Interviewer: The target is a YlbF family regulator from bacteria, possibly one domain of it: METIEKCTEALIQAIQESKEYVRFCQVRDAVRMEPGLRQEINDFRRHVFAVQNAQEPLDMYGEQERLCRDYEEFRKNALVHEFLESELRVCRILQRIMADVAGAVDLDEQEVI

The starting design is a 79-residue minibinder: RSRRLRRLVKFLRVMLRAFASSKAVDEILLRVVSGDPEEQRAARREVFRIAEEEDMSPGIYRVIQLQLDDVIEEVRREQ

A model of the two together, with the target as the first chain:
């Protein structure tokens, strides 16, 4: 376990030094300097999730068209766009790392699916 | 039943098992691979509920969302 912990620390450092993470940090800090903007991004994401995954058909009445208009307006903010894009790039790195690690071990999975 | 789909589902299972029982994860996976949009939306709602109940970090939740997207897209492509 000590060796795994040391390698994990080295991997974390490499992620933090990556160009993708450095860029995300720059954009994140810029978003923080705009009053209320970080909360607006959170609110937008929550709203998109609720509309796209609603259980009730009536919740979707007219909401999809309004969501499209709100989304187009929100994305016109260059800082919002860059925040979402730079975050995605970091998340894809994390996704790949986790997939490679899990793929390297044979857990003897049963094919349930 | 492509090799790519099996790998995507395998990883999604590993991630979800850190936060939920084998039974709960299997139910989510069956809904996701069903190819039925309503079942897939129900699976996303359940993952969101688990994320809130288990205090899942935002970074991990976003990676799980990306993995869900990739599995759902691969299911659609195979149909």

Where do they meet?

Designer: The binder's helix 4 lies against target residues E87 to Q95, helix 1 against M98 and A99, helix 2 against the tail at I113, and helix 3 against F49, N53 and Q55. All structures and outcomes here are model predictions, untested by experiment. Each mutant is built on and compared with the best design so far, the reference.

Interviewer: Is the mutant with E to D at position 39 predicted to bind worse than the reference?

Designer: Yes, worse. Neither side chain at this helix 3 position keeps hold of the target, so the contacts don't explain it.

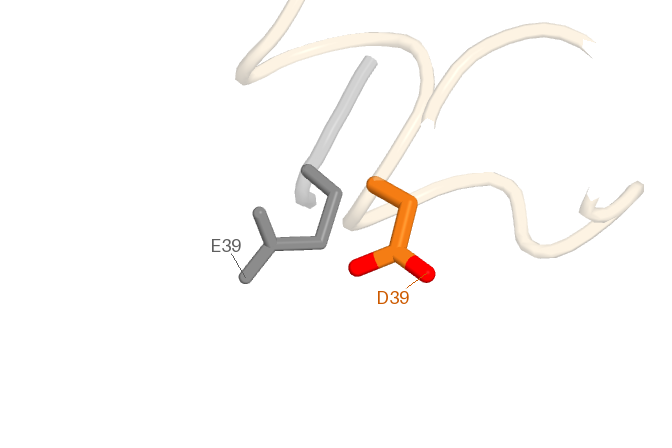
E to D at position 39, with no target residue near enough to draw; close-ups show old side chains gray, new ones orange and target residues blue. Only one of the repeated predictions is pictured each time, with dashes for its possible hydrogen bonds; a bond that most other predictions lack is treated as absent in the text.

Interviewer: Take R to L at position 45 with L to W at 66. Affinity-enhancing, affinity-reducing or neutral?

Designer: Strongly affinity-reducing, as modelled, with no reliable bound structure. In helix 3, binder R45 hydrogen-bonds to the target's N53 backbone, which leucine's side chain can't do. In helix 4, L66 nestles against target L88, C91 and R92, where tryptophan may be too bulky. Either could be responsible.

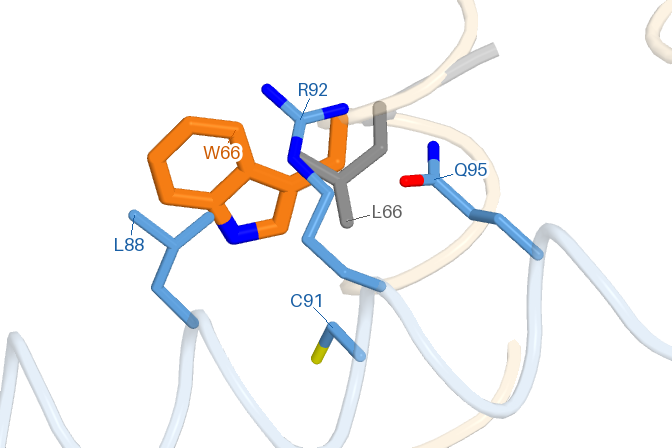
L to W at position 66, with target L88, C91, R92 and Q95.

Interviewer: How would you classify the effect of K to R at position 10 with A to L at 18?

Designer: Enhancing, in the prediction, so both helix 1 changes enter the reference. K10 only grazes target V105, whereas arginine's branched, charged tip hydrogen-bonds to the backbone of A102 and V105 and forms a salt bridge with E109. Position 18 has no lasting contact either way. Arginine is the likelier cause, though it isn't isolated here.

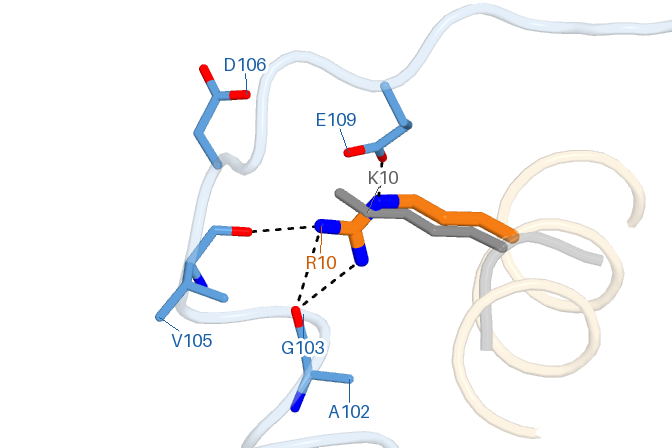
K to R at position 10, with target A102, V105 and E109.

Interviewer: How's binding affected by R to H at position 1 with F to L at 11?

Designer: Positively, the model says, and both are kept. At the binder's flexible start, histidine rests on target I113, which arginine only brushes. In helix 1, leucine keeps phenylalanine's hydrophobic contact with target M98 and A99 but gives up A102. Binder L29 also reaches target V112. Credit can't be divided between the changes.

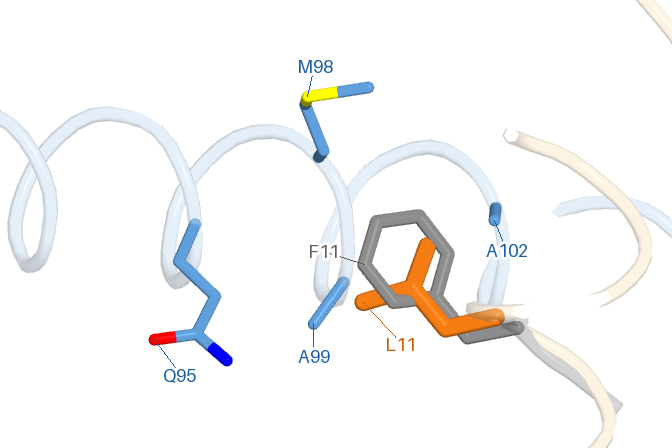
F to L at position 11, with target M98, A99 and A102.

Interviewer: Does R to K at position 6 with D to R at 70 weaken predicted binding?

Designer: Yes, greatly, and no convincing complex emerges. Binder R6, in helix 1, pairs with target E111 and leans on I113. D70, in helix 4, pairs with target R92 and hydrogen-bonds to Q95. Lysine conserves charge, but arginine at 70 would face another positive charge, making it my main suspect.

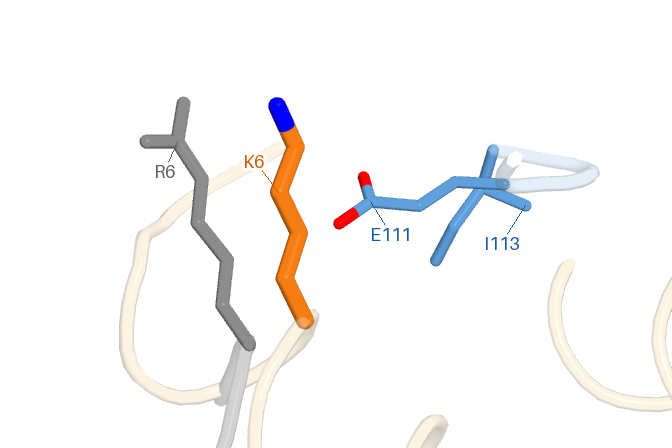
R to K at position 6, with target E111 and I113.

Interviewer: Where does the mutant with R to Y at position 6 and R to K at 62 fall?

Designer: It's predicted to reduce affinity. Tyrosine touches target E111 but can't form the salt bridge. In helix 4, lysine keeps arginine's bridge to target E87, yet sits near the positive target R38 as well as R45. Lost attraction or added repulsion could explain it.

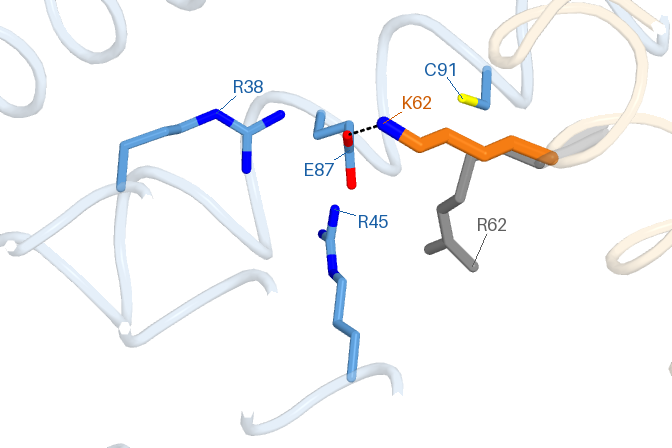
R to K at position 62, with target R38, R45, E87 and C91.

Interviewer: Is V to D at position 63 enhancing, neutral or detrimental?

Designer: Severely detrimental in the model, which finds no dependable binding arrangement. This helix 4 valine sits against target C91, L94 and Q95. Burying a charge on that largely nonpolar patch probably costs too much.

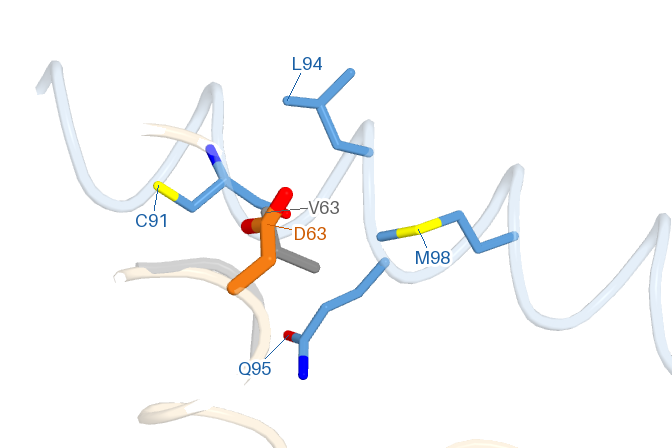
V to D at position 63, with target C91, L94, Q95 and M98.

Interviewer: What happens to binding with L to F at position 11 and R to E at 62?

Designer: It's predicted to fall sharply. Phenylalanine regains target A102, but glutamate touches only C91, losing the bridge to E87, whose charge it now shares. Binder R10 also loses target E109. I suspect the charge reversal, though the return to phenylalanine may contribute.

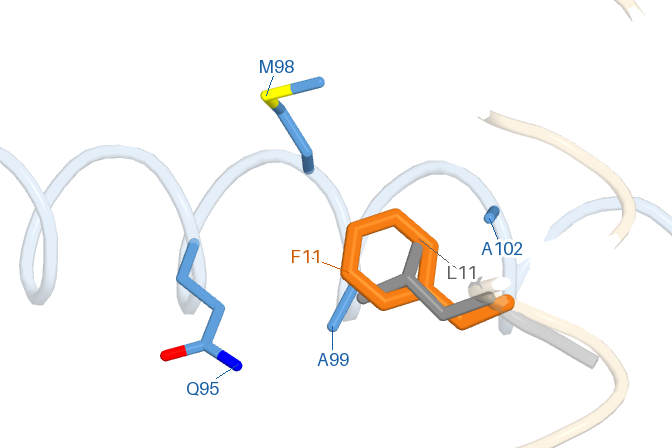
L to F at position 11, with target M98, A99 and A102.

Interviewer: Is R to T at position 41 with R to Q at 62 worse than the reference?

Designer: Yes, far worse, by prediction. In helix 3, R41 lies against target N53, while the shorter threonine just skims Q52. Glutamine reduces the salt bridge with target E87 to a hydrogen bond, and binder R10 again loses E109. Both reach and charge may matter.

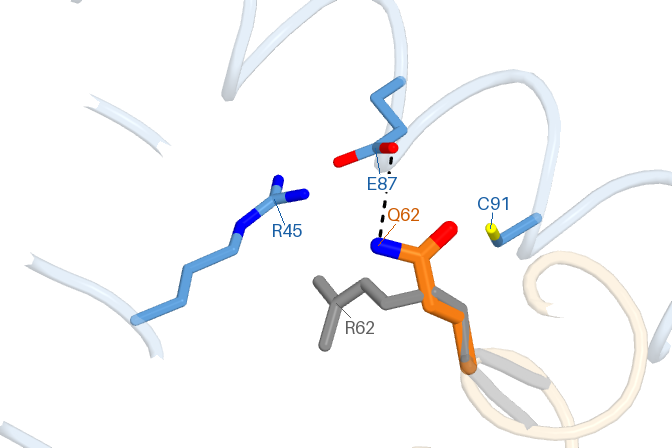
R to Q at position 62, with target R45, E87 and C91.

Interviewer: Classify the mutant with R to S at position 44 and L to N at 66.

Designer: Affinity-reducing, as computed. In helix 3, serine trades arginine's packing against target N53 for a hydrogen bond. Small, polar asparagine only grazes target L88, C91, R92 and Q95, plausibly leaving leucine's space underfilled.

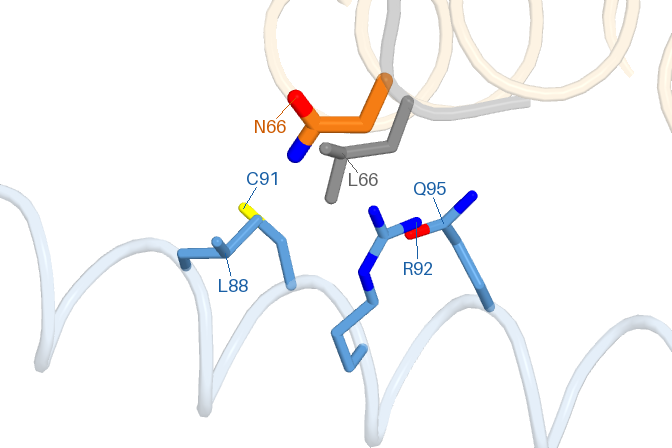
L to N at position 66, with target L88, C91, R92 and Q95.

Interviewer: And the effect on affinity of R to H at position 10?

Designer: Detrimental, the model says. Histidine just brushes target A102, losing the backbone hydrogen bonds and the E109 bridge. This lone change suggests that arginine's length and charge matter.

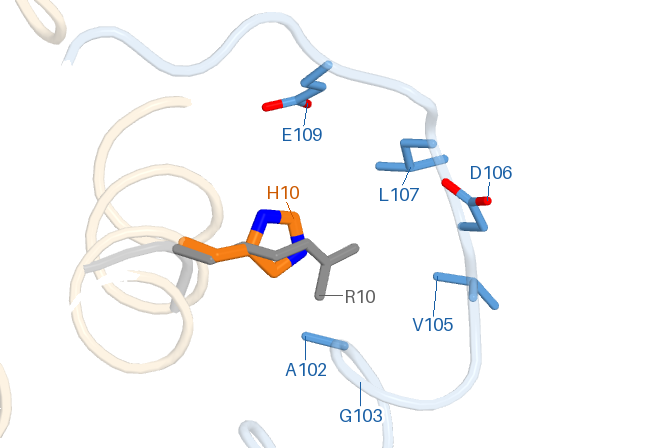
R to H at position 10, with target A102, V105 and E109.

Interviewer: How does binding respond to R to P at position 10?

Designer: Negatively, in the prediction. Proline makes no lasting target contact and may distort helix 1. Binder R13 picks up the bridge to target E109, apparently without making up the loss.

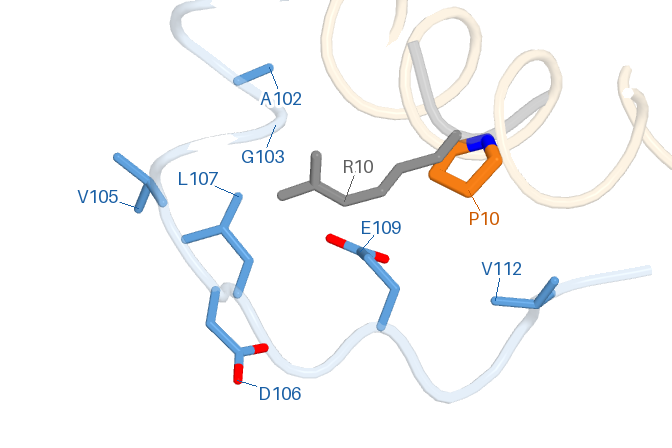
R to P at position 10, with target A102, V105 and E109.

Interviewer: Would L to V at position 11 with Q to S at 67 bind worse?

Designer: Yes, much worse, as modelled. Valine keeps target A99 but no longer reaches M98. In helix 4, serine preserves glutamine's hydrogen bond to target Q95. Binder R10 loses its hydrogen bonds and salt bridge, so the shorter side chains may shift how helix 1 sits.

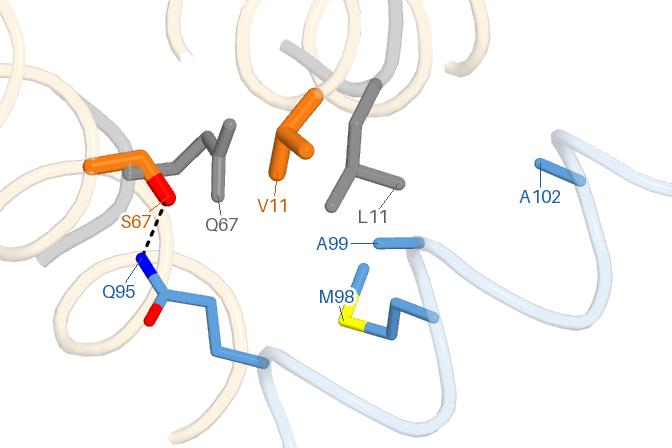
L to V at position 11 and Q to S at 67, with target Q95, M98, A99 and A102.

Interviewer: Is the mutant with L to I at position 66 affinity-enhancing, affinity-reducing or neutral?

Designer: Affinity-reducing, by prediction. Isoleucine keeps target L88 and C91 but exchanges R92 for Q95. It matches leucine in size and is similarly hydrophobic, so shape seems to count.

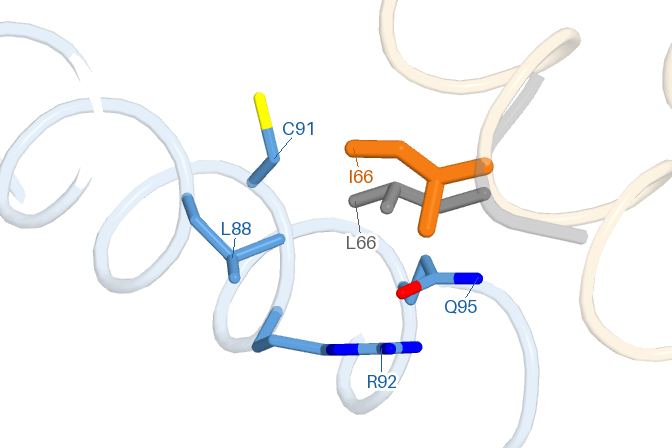
L to I at position 66, with target L88, C91, R92 and Q95.

Interviewer: Classify the effect of H to R at position 1 with Q to A at 67.

Designer: The predicted effect is strongly detrimental. Arginine lets go of target I113, and alanine can't hydrogen-bond to Q95. Binder R10 also loses target V105 and E109. New contacts elsewhere don't seem to compensate, and neither change can be singled out.

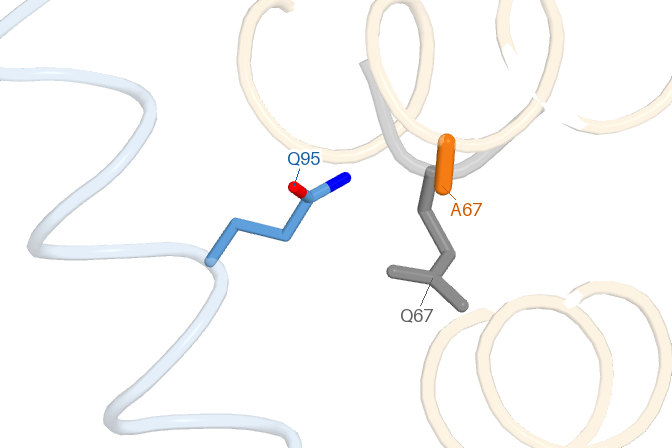
Q to A at position 67, with target Q95.

Interviewer: How's binding affected by L to F at position 30 with L to A at 66?

Designer: Very negatively, in the model. In helix 2, phenylalanine touches target I113 where leucine touches V112. Alanine gives up target L88 and C91 and hardly reaches R92 and Q95, probably leaving a gap.

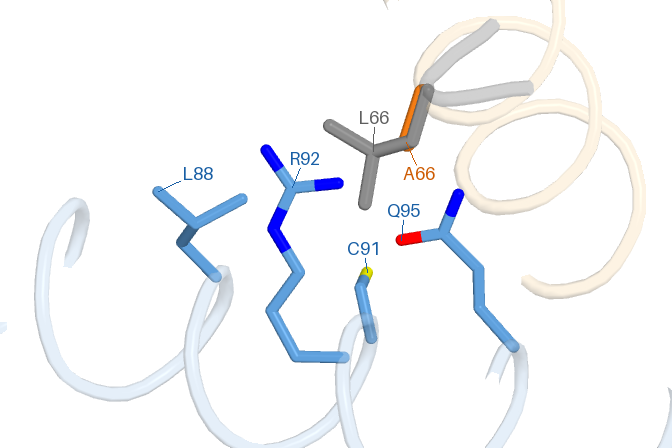
L to A at position 66, with target L88, C91, R92 and Q95.

Interviewer: Is G to V at position 59 worse for binding than the reference?

Designer: No, it's predicted to be better, and becomes the reference. Glycine has no stable target contact, and valine only lightly touches target L94. Binder L29 moves from target V112 to I113, which L30 also reaches. Valine may add a little hydrophobic cover or stiffen helix 4, but the contacts don't settle it.

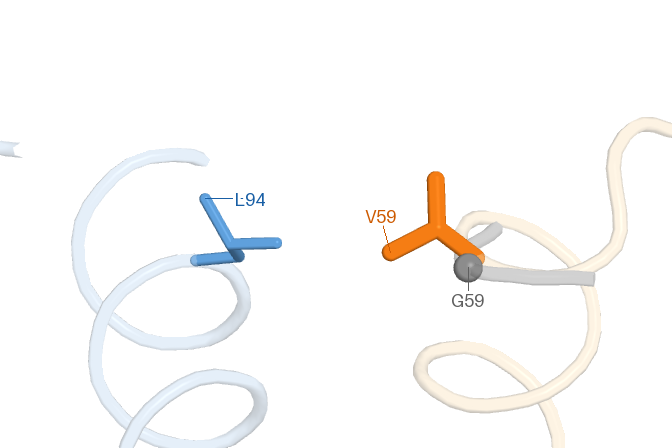
G to V at position 59, with target L94.

Interviewer: How would you class the mutant with L to Q at position 66?

Designer: Strongly affinity-reducing, as computed. Glutamine still meets target L88 and C91 but loses R92, and binder R10 loses its E109 bridge. A polar amide probably suits this hydrophobic spot poorly.

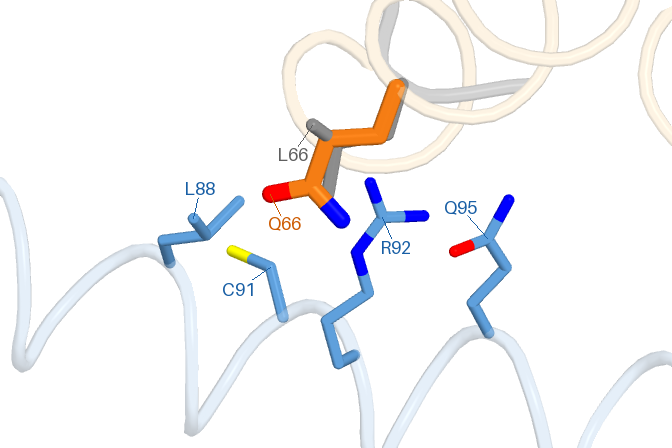
L to Q at position 66, with target L88, C91, R92 and Q95.

Interviewer: Is R to N at position 13 with E to L at 38 enhancing, neutral or detrimental?

Designer: Neutral, in the prediction, so the reference stands. In helix 1, R13 skims the target's tail, and asparagine grazes only Q110. In helix 3, E38 brushes target A54 and Q55, and leucine loses even that. Such marginal contacts probably contribute little.

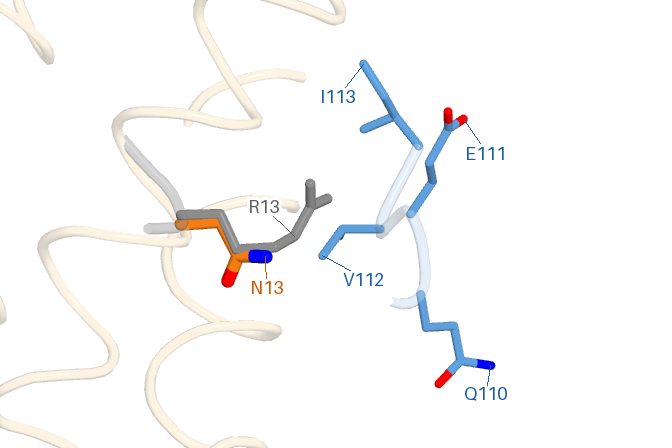
R to N at position 13, with target Q110, E111, V112 and I113.

Interviewer: Which design comes out best overall?

Designer: The one carrying H1, R10, L11, L18 and V59, predicted to bind far better than the start, with a confidently modelled interface: HSRRLRRLVRLLRVMLRLFASSKAVDEILLRVVSGDPEEQRAARREVFRIAEEEDMSPVIYRVIQLQLDDVIEEVRREQ

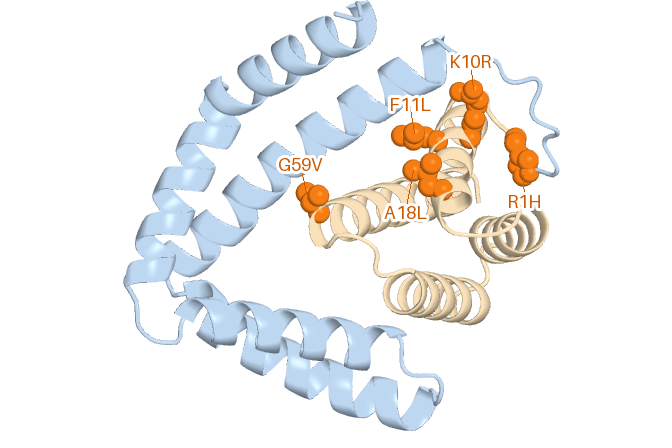
The final complex, with the target pale blue, the binder pale orange and side chains that differ from the start as orange spheres.

Interviewer: So what does this target want from a binder?

Designer: The predictions favor a closely fitted hydrophobic center: binder V63 and L66 against the target's L88 to Q95 stretch, with L11 and M15 on M98. Valine beats glycine at 59. Around that, they favor arginine at 10 for the target's backbone and E109. Paired changes give less certain support to R62 facing target E87, D70 facing R92, Q67 bonding to Q95, long arginines at 41, 44 and 45 around N53, and H1 on the tail, which helix 2's hydrophobic side chains also cover.

They disfavor a charge at 63, shorter residues at 10, and every tested replacement for leucine at 66, even isoleucine. Charge reversals at 62 and 70 also look best avoided.